# Reshaping a minibinder against adenine phosphoribosyltransferase

The starting design was a 64-residue minibinder with no reliably defined position on its target, adenine phosphoribosyltransferase from Kribbella. All structures and changes in binding described here were computed, not measured.

Target sequence: MSRTAVARVDGDLRRRLVAAFTWTWDRGVYAGYANLTGWWRDADLIRELGPALGSLYDVRPTVVVGPVSRGALVGALTAAALGVGFVEVRKNAGQATDSDRWVLRTTGPDYQDRHVVFGFRRNLIQAGDRVLMVDDWAATGETARVVRALVEDCGAQWIGAACIVDGLDDARFRHELPLRALLDVRNL

Starting design: MDVKLGKDYVEYKGKKFKFDPKPRQIRVFIPDTEEDGKKVRVFIFVYKNEKGKLQADVKVEELQ

Computed backbone of the complex, before any changes:
Amino acid sequence: MSRTAVARVDGDLRRRLVAAFTWTWDRGVYAGYANLTGWWRDADLIRELGPALGSLYDVRPTVVVGPVSRGALVGALTAAALGVGFVEVRKNAGQATDSDRWVLRTTGPDYQDRHVVFGFRRNLIQAGDRVLMVDDWAATGETARVVRALVEDCGAQWIGAACIVDGLDDARFRHELPLRALLDVRNL
Amino acid sequence: MDVKLGKDYVEYKGKKFKFDPKPRQIRVFIPDTEEDGKKVRVFIFVYKNEKGKLQADVKVEELQ
Repeated sequence: MSRTAVARVDGDLRRRLVAAFTWTWDRGVYAGYANLTGWWRDADLIRELGPALGSLYDVRPTVVVGPVSRGALVGALTAAALGVGFVEVRKNAGQATDSDRWVLRTTGPDYQDRHVVFGFRRNLIQAGDRVLMVDDWAATGETARVVRALVEDCGAQWIGAACIVDGLDDARFRHELPLRALLDVRNL
Repeated sequence: MDVKLGKDYVEYKGKKFKFDPKPRQIRVFIPDTEEDGKKVRVFIFVYKNEKGKLQADVKVEELQ
């Protein structure tokens, strides 16, 4: 009997995540800000997040990627739970003299005509890899879309994005990416 | 429902709250308000639904 099955997400984990979550707010802009620190500080939650995120897809990854900052935190936990390697996706990488050592992609312009360059060092992801992206919170989906392009530039298979919170501001990306999450932002 | 949704604002109980309709802000948070004599926080989630149209979902949380 195999004991290597990835832990299934259950309602108890979701309830404990919600209980440890808080909103804070900025009255000047009528915006709520997520406080995720209760998840990291809780020994049981930090131990359980990786297996739970790794269970969201049936396809077993060969490598997990996670964008800095908190995507790298939860991505490394997920890679360890799955028994695979981890690749950090850096922001604004490849600007030094070694730029040809990086695989890079730029986001489309935002409403202020600003771009973010995402990347990682060449050869960390290769053809034959099956790649799962992990992040803490999905908002615009732009990071996931760019990371998918980076993975496909390497000739690797994109499995999808796994997040703790689905906060997508455009529901069409949920199926397009795809994206799966432990929590819906509306339940927080 | 006491919410009215425009292109770049949501109106809740007679007040307008502006939001950026671009993908970086999908949420209006109204702290320190009062409903039926109780202090509440009002969360209004503004997002593009599966048909690409703006939609608003309202959640009211009672403060202790």

Each candidate was made from the best design so far, called the parent, and was compared with it.

## Binder strand 4 and its surroundings

The first candidate combined Phe29Met in binder strand 4 with Tyr47Ala in strand 5, and was predicted to be a worse binder. Each mutation removed an aromatic ring, leaving a flexible chain at position 29 and a methyl group at 47. Neither parent nor candidate could be placed on the target with confidence, so contacts could not explain the difference. The starting design remained the parent.

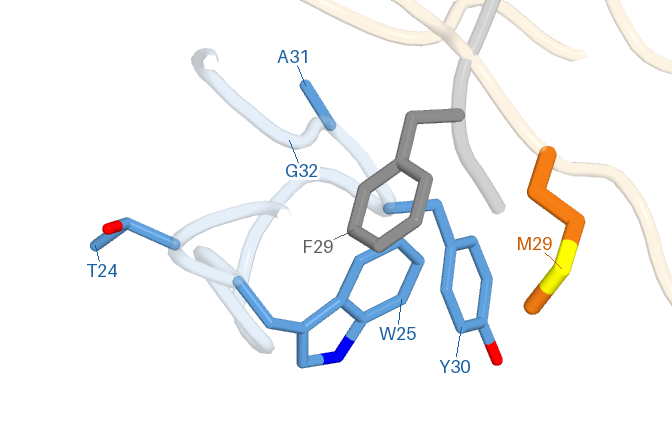
Phe29Met is shown with the old side chain in gray, the new one in orange, and target residues including Trp25, Tyr30 and Gly32 in blue. The close-ups each come from a single predicted structure, whose polar contacts are dashed; a bond that most other predictions lack is treated as absent in the text.

For Ile26Tyr, in a binder loop, together with Pro31Phe in strand 4, the model gave greatly improved binding. The binder now took a definite position, with its Tyr26 against the target's Gly167 and Val185 and its Phe31 against the target's Tyr30. The new rings plausibly supplied broad packing surfaces, and removing proline, which lacks a backbone NH, may also have made the strand more regular. Their separate contributions were unknown, and both mutations were carried forward.

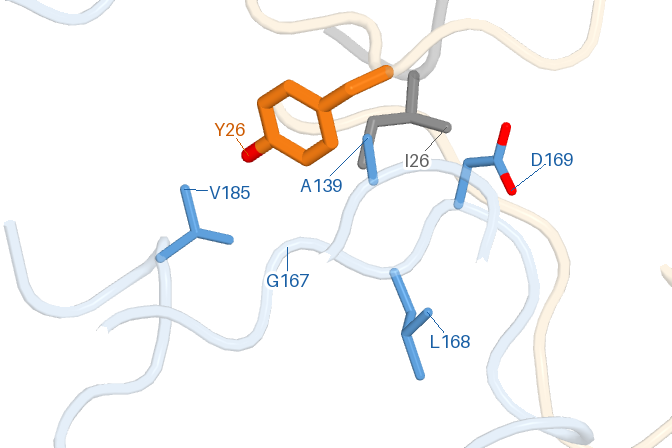
Ile26Tyr is shown with the target's Ala139, Gly167, Leu168, Asp169 and Val185.

One would expect the next candidate, with Phe17Gln in strand 3 and Glu50Arg in a loop, to bind far more weakly than the parent. In the parent, Phe17 had rested on the target's Tyr30 and Glu50 on the target's Ala171, but the candidate had no dependable placement. Glutamine gave up aromatic packing, while arginine reversed a charge near the target's Arg172 and Arg174. Either could have been responsible, and neither was kept.

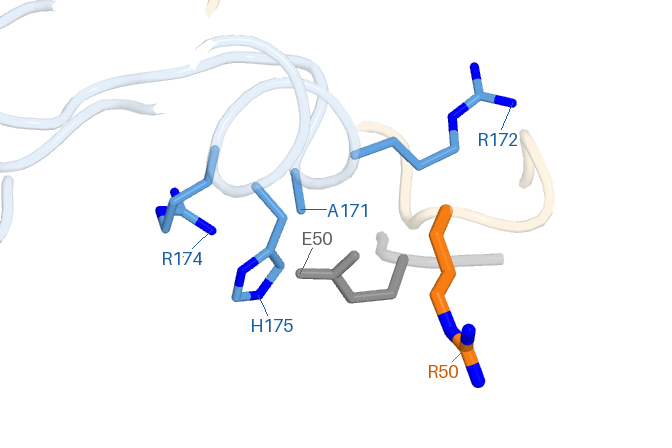
Glu50Arg, with the variant laid onto the parent's pose, is shown beside the target's Ala171, Arg172, Arg174 and His175.

The modelled complex with Ile30Tyr, in strand 4, was much less tight than the parent's. The binder's Ile30 had nestled against the target's Trp23, Trp25 and Gly32, while its backbone hydrogen-bonded to the target's Trp25 and to the backbone of the target's Tyr30. With tyrosine, the binding arrangement became uncertain. This single mutation suggested that the site suited a compact, branched hydrophobic side chain better than a long ring with a polar tip. Ile30 stayed.

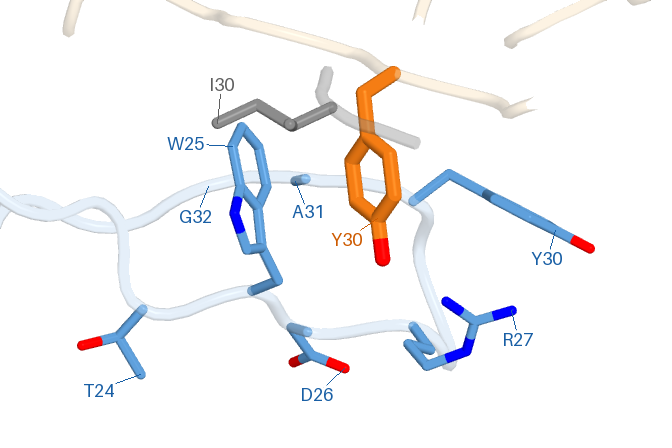
Ile30Tyr is shown with target residues including Trp25, Tyr30, Ala31 and Gly32.

## Binder strands 5 and 6

For Lys48Ala in strand 5 with Lys59Arg in strand 6, the model expected binding to fall. The binder's Lys48 had formed backbone-to-backbone hydrogen bonds with the target's Asp169 and Ala171 and lain against its Asp170, despite the nearby positive charge of the target's Arg172. Alanine merely grazed Asp169. At binder position 59, a hydrogen bond moved from the backbone of the target's Arg186 to that of its Leu188.

Farther away, hydrogen bonds were lost between the binder's Lys15 and the target's Tyr30, and between the binder's Ile30 backbone and the target's Trp25. The binder's Arg41 also came near the like-charged Arg27 of the target. Since alanine can still make backbone hydrogen bonds, these scattered changes suggested a shift in how the binder sat. The parent was retained.

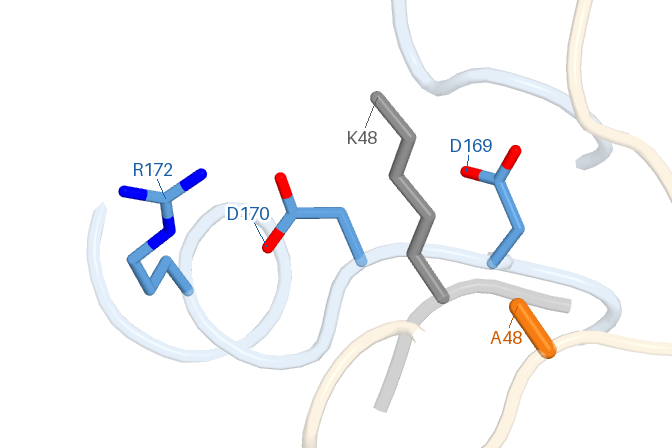
Lys48Ala is shown with the target's Asp169, Asp170 and Arg172.

As for Arg41Tyr in strand 5 with Glu61Phe in strand 6, this candidate was predicted to bind much more loosely. The binder's Arg41 had leaned on the target's Trp25, whereas Glu61 had made no lasting contact, and after the mutations the model could not settle on a placement. Arginine's flat, charged end often sits well against a tryptophan ring, but a change away from the interface can also disturb a fold, so the cause remained open. Both mutations were dropped.

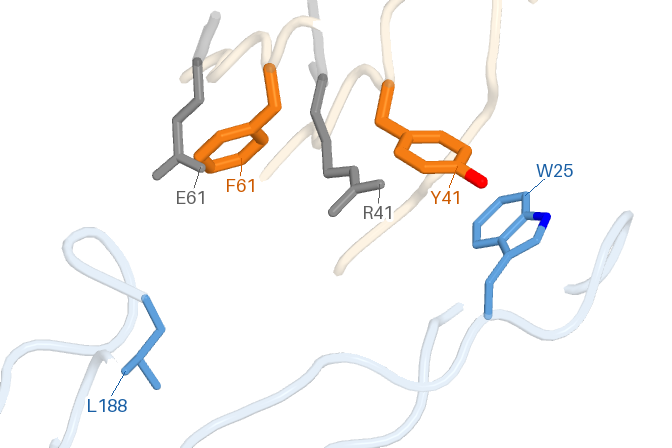
Arg41Tyr and Glu61Phe are shown with the target's Trp25 and Leu188.

Arg41Asn with Phe45His, both in strand 5, probably made a far worse binder, according to the prediction. The parent's Arg41 had met the target's Trp25, and its Phe45 had covered the target's Val185 and Arg186. The candidate had no well-defined position. Asparagine may have been too short to reach the tryptophan, and histidine too small and polar to replace the phenyl ring, although neither was tested alone. The parent stood.

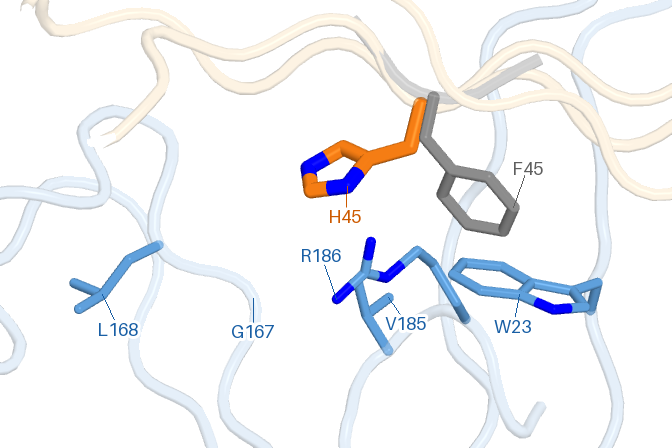
Phe45His is shown with target residues including Trp23, Val185 and Arg186.

## Loop contacts and the adjoining strands

For Pro23Lys, in a binder loop, the model returned improved binding. Proline had packed against the target's Tyr111, while lysine only brushed it, so the contacts did not explain the gain. Releasing proline's constraint on the backbone might have helped the loop, as might an added positive charge. Lys23 joined Tyr26 and Phe31 in the new parent.

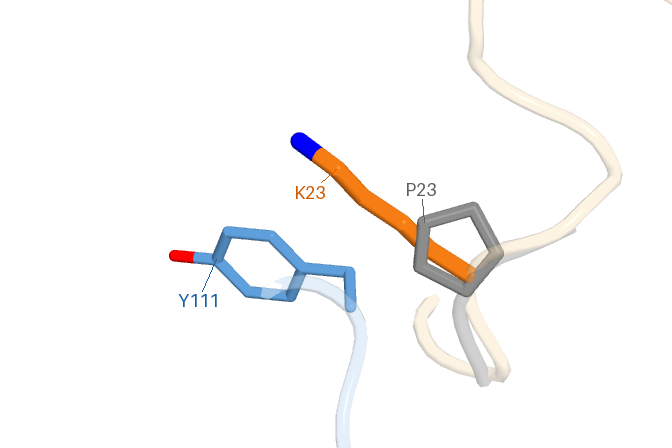
Pro23Lys is shown with the target's Tyr111.

The candidate carrying Lys48Gln and Glu50Leu was expected to bind more weakly than this parent. The binder's Gln48 preserved the backbone bonds to the target's Asp169 and Ala171 and the packing on its Asp170, and it replaced the like-charge approach to the target's Arg172 with a hydrogen bond. The binder's Leu50 touched the target's Ala171, as glutamate had. These contacts looked no poorer. One possible cost was the loss of a negative charge near the target's arginines. Neither mutation was adopted.

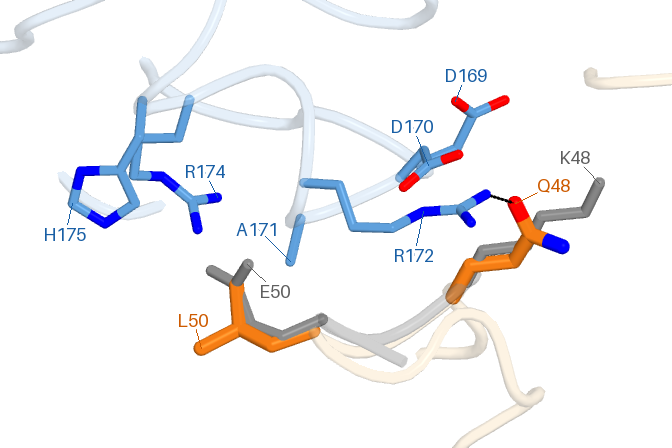
Lys48Gln and Glu50Leu are shown with target residues including Asp169, Ala171, Arg172 and Arg174.

With Arg41Lys and Lys48Met, the computed complex held together less tightly than the parent's. The binder's Met48 kept lysine's backbone bonds and packing without placing a charge beside the target's Arg172. Its Lys41, however, scarcely reached the target's Trp25, and the bond from the binder's Ile30 backbone to that tryptophan disappeared. Positive charge alone therefore seemed insufficient at position 41, though methionine could have shared the blame. The parent was unchanged.

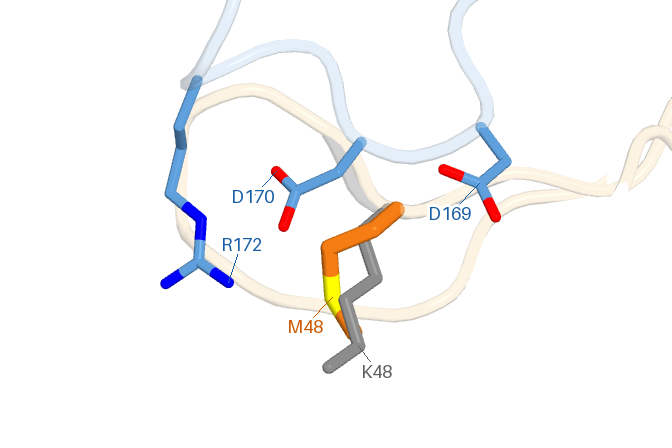
Lys48Met is shown with the target's Asp169, Asp170 and Arg172.

## The binder's hydrophobic face

For Phe17Val in strand 3 with Val28Ala in strand 4, binding was expected to decline. The binder's Val17 still met the target's Tyr30. Its Ala28 kept contact with the target's Trp23 and the backbone bond to the target's Gly32, but no longer packed against that glycine. Elsewhere, the binder's Arg27 gained contact with the target's Tyr33, while hydrogen bonds vanished from the binder's Arg24 to the target's Thr140 backbone and from the binder's Tyr47 to the target's Arg186. The smaller side chains probably filled the interface less well, and they were not kept.

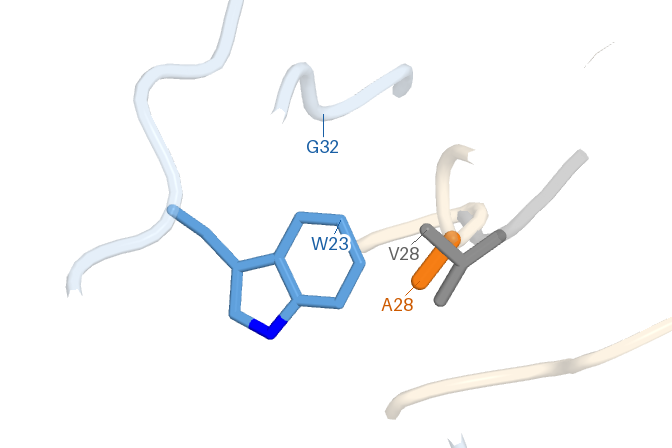
Val28Ala is shown with the target's Trp23 and Gly32.

In the case of Phe45Leu with Asn49Ser, both in strand 5, the prediction was much looser binding. The binder's Leu45 still reached the target's Arg186 but lost its Val185, and the binder's Asp57 lost its packing and salt bridge with Arg186. Serine at binder position 49, like asparagine, only skimmed the target's Asp170, Ala171 and Arg172. The contacts thus pointed toward position 45 without isolating it. The candidate was set aside.

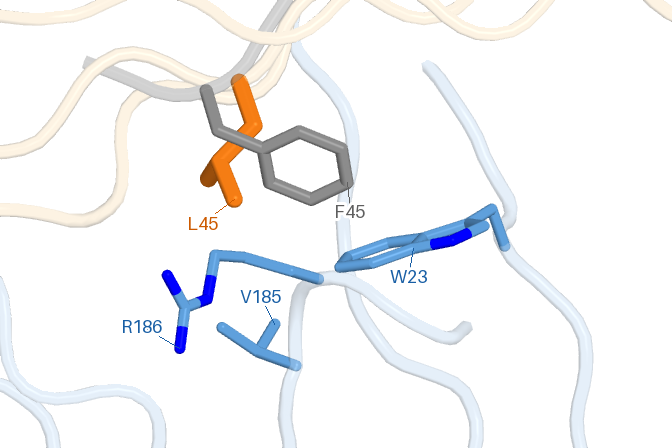
Phe45Leu is shown with the target's Trp23, Val185 and Arg186.

Ile30Ser in strand 4 with Lys59Glu in strand 6 was predicted to make a far worse binder. The parent's Ile30 had sat against the target's Trp23, Trp25 and Gly32, and the parent's Lys59 had hydrogen-bonded to the backbone of the target's Arg186. The candidate could not be placed reliably. Serine probably offered the tryptophans too little hydrophobic surface, and a charged glutamate cannot donate a hydrogen bond as lysine does. Either could have mattered, and both were discarded.

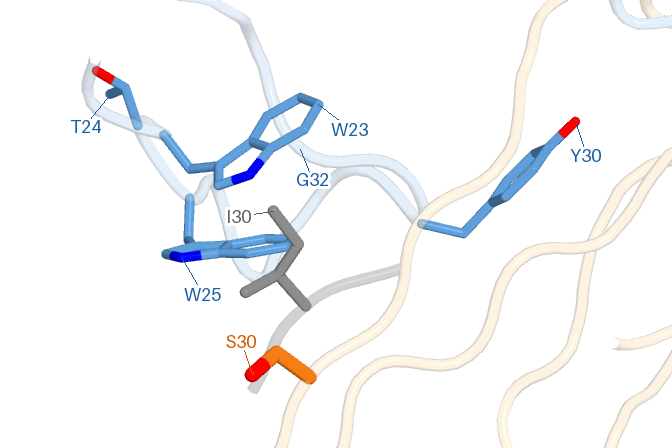
Ile30Ser is shown with the target's Trp23, Thr24, Trp25, Tyr30 and Gly32.

For Phe43Leu, in strand 5, the model gave roughly unaltered binding. Leucine lay against the target's Trp23 just as phenylalanine had, and a salt bridge appeared between the binder's Glu50 and the target's Arg174. Hydrophobic bulk without a ring was apparently enough at this position. With no clear gain, the parent kept Phe43.

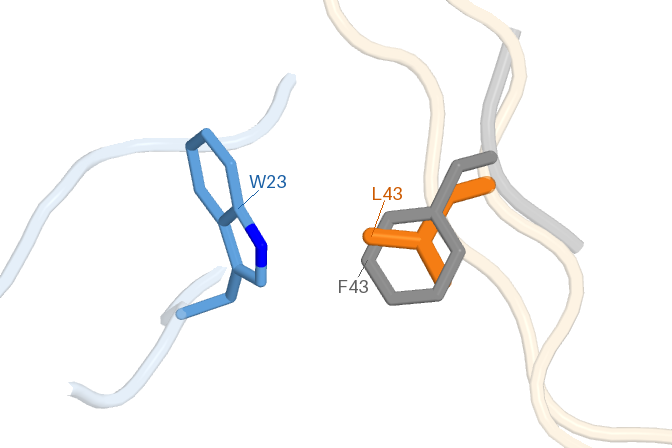
Phe43Leu is shown with the target's Trp23.

One would expect the candidate with Gln25Gly in a loop and Tyr47Leu in strand 5 to bind more tightly than the parent. Glutamine had hardly touched the target's Asp169, whereas glycine's backbone hydrogen-bonded to it. Tyrosine had rested on Asp169 and hydrogen-bonded to the target's Arg186, and leucine packed against Arg186 instead. The binder's Tyr26 gained contacts with the target's Trp23 and Trp137, and the binder's Phe45 also reached Trp23. A more flexible loop and a smaller side chain may together have let the binder settle closer. Both mutations were carried forward.

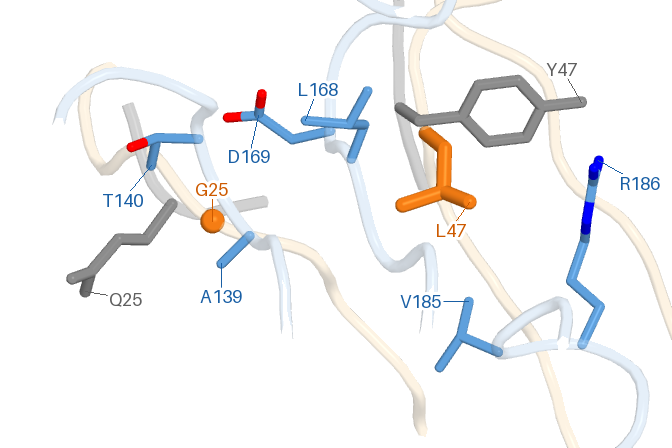
Tyr47Leu and Gln25Gly are shown with target residues including Thr140, Asp169, Val185 and Arg186.

With Phe45Leu alone, the modelled complex was far less tight than the new parent's. Leucine kept contact with the target's Val185 and Arg186 but no longer reached its Trp23. The binder also lost hydrogen bonds from Lys15 to the target's Tyr30, from the Ile30 backbone to the target's Trp25, and from the Lys48 backbone to the target's Asp169. The phenyl ring seemed to help seat the wider interface, consistent with the earlier histidine and leucine candidates. Phe45 stayed.

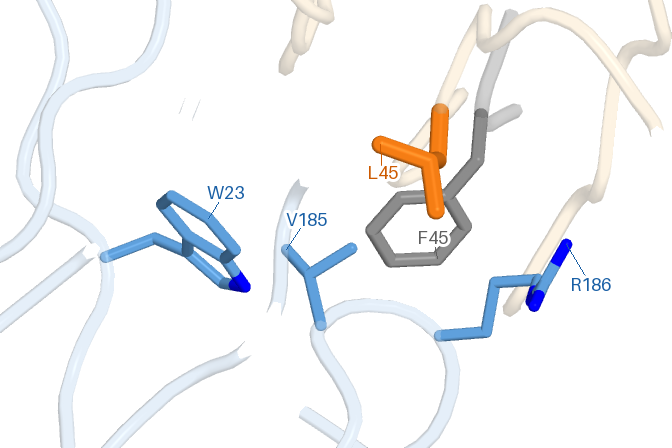
Phe45Leu is shown beside the target's Trp23, Val185 and Arg186.

## The whole interface

The best design carried Pro23Lys, Gln25Gly, Ile26Tyr, Pro31Phe and Tyr47Leu. It had a confidently modelled interface and was predicted to bind far better than the starting design.

Final design: MDVKLGKDYVEYKGKKFKFDPKKRGYRVFIFDTEEDGKKVRVFIFVLKNEKGKLQADVKVEELQ

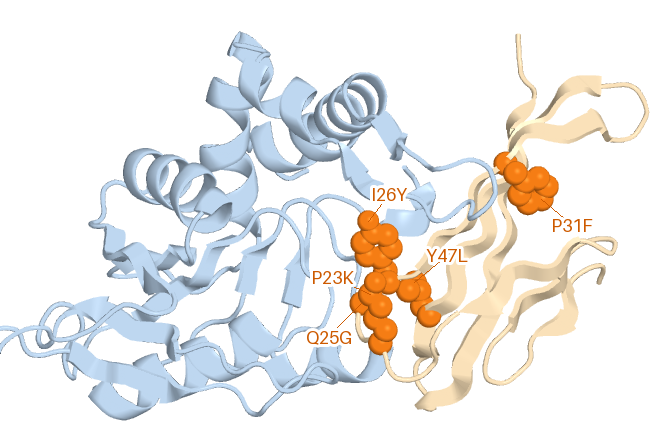
The final complex is shown with the target in pale blue, the binder in pale orange, and side chains that differ from the start as orange spheres.

The predictions favored a binder that covered the target's Trp23, Trp25 and Tyr30, with the backbone of binder residues 28, 30 and 48 pairing with the target's backbone. The clearest side-chain preferences were a branched hydrophobic residue at binder position 30 and a phenyl ring at 45, whereas 43 accepted leucine and 23 did better with lysine than proline. Rings at 26 and 31 were favored as a pair, as were Gly25 and Leu47.

Less certainly, since they were changed only alongside other residues, the predictions supported keeping the binder's Phe17, Val28, Lys48 and Lys59, its Arg41 against the target's Trp25, and its acidic Glu50 near the target's Arg174. They weighed most clearly against a bulky or polar replacement at binder position 30 and a smaller side chain at 45.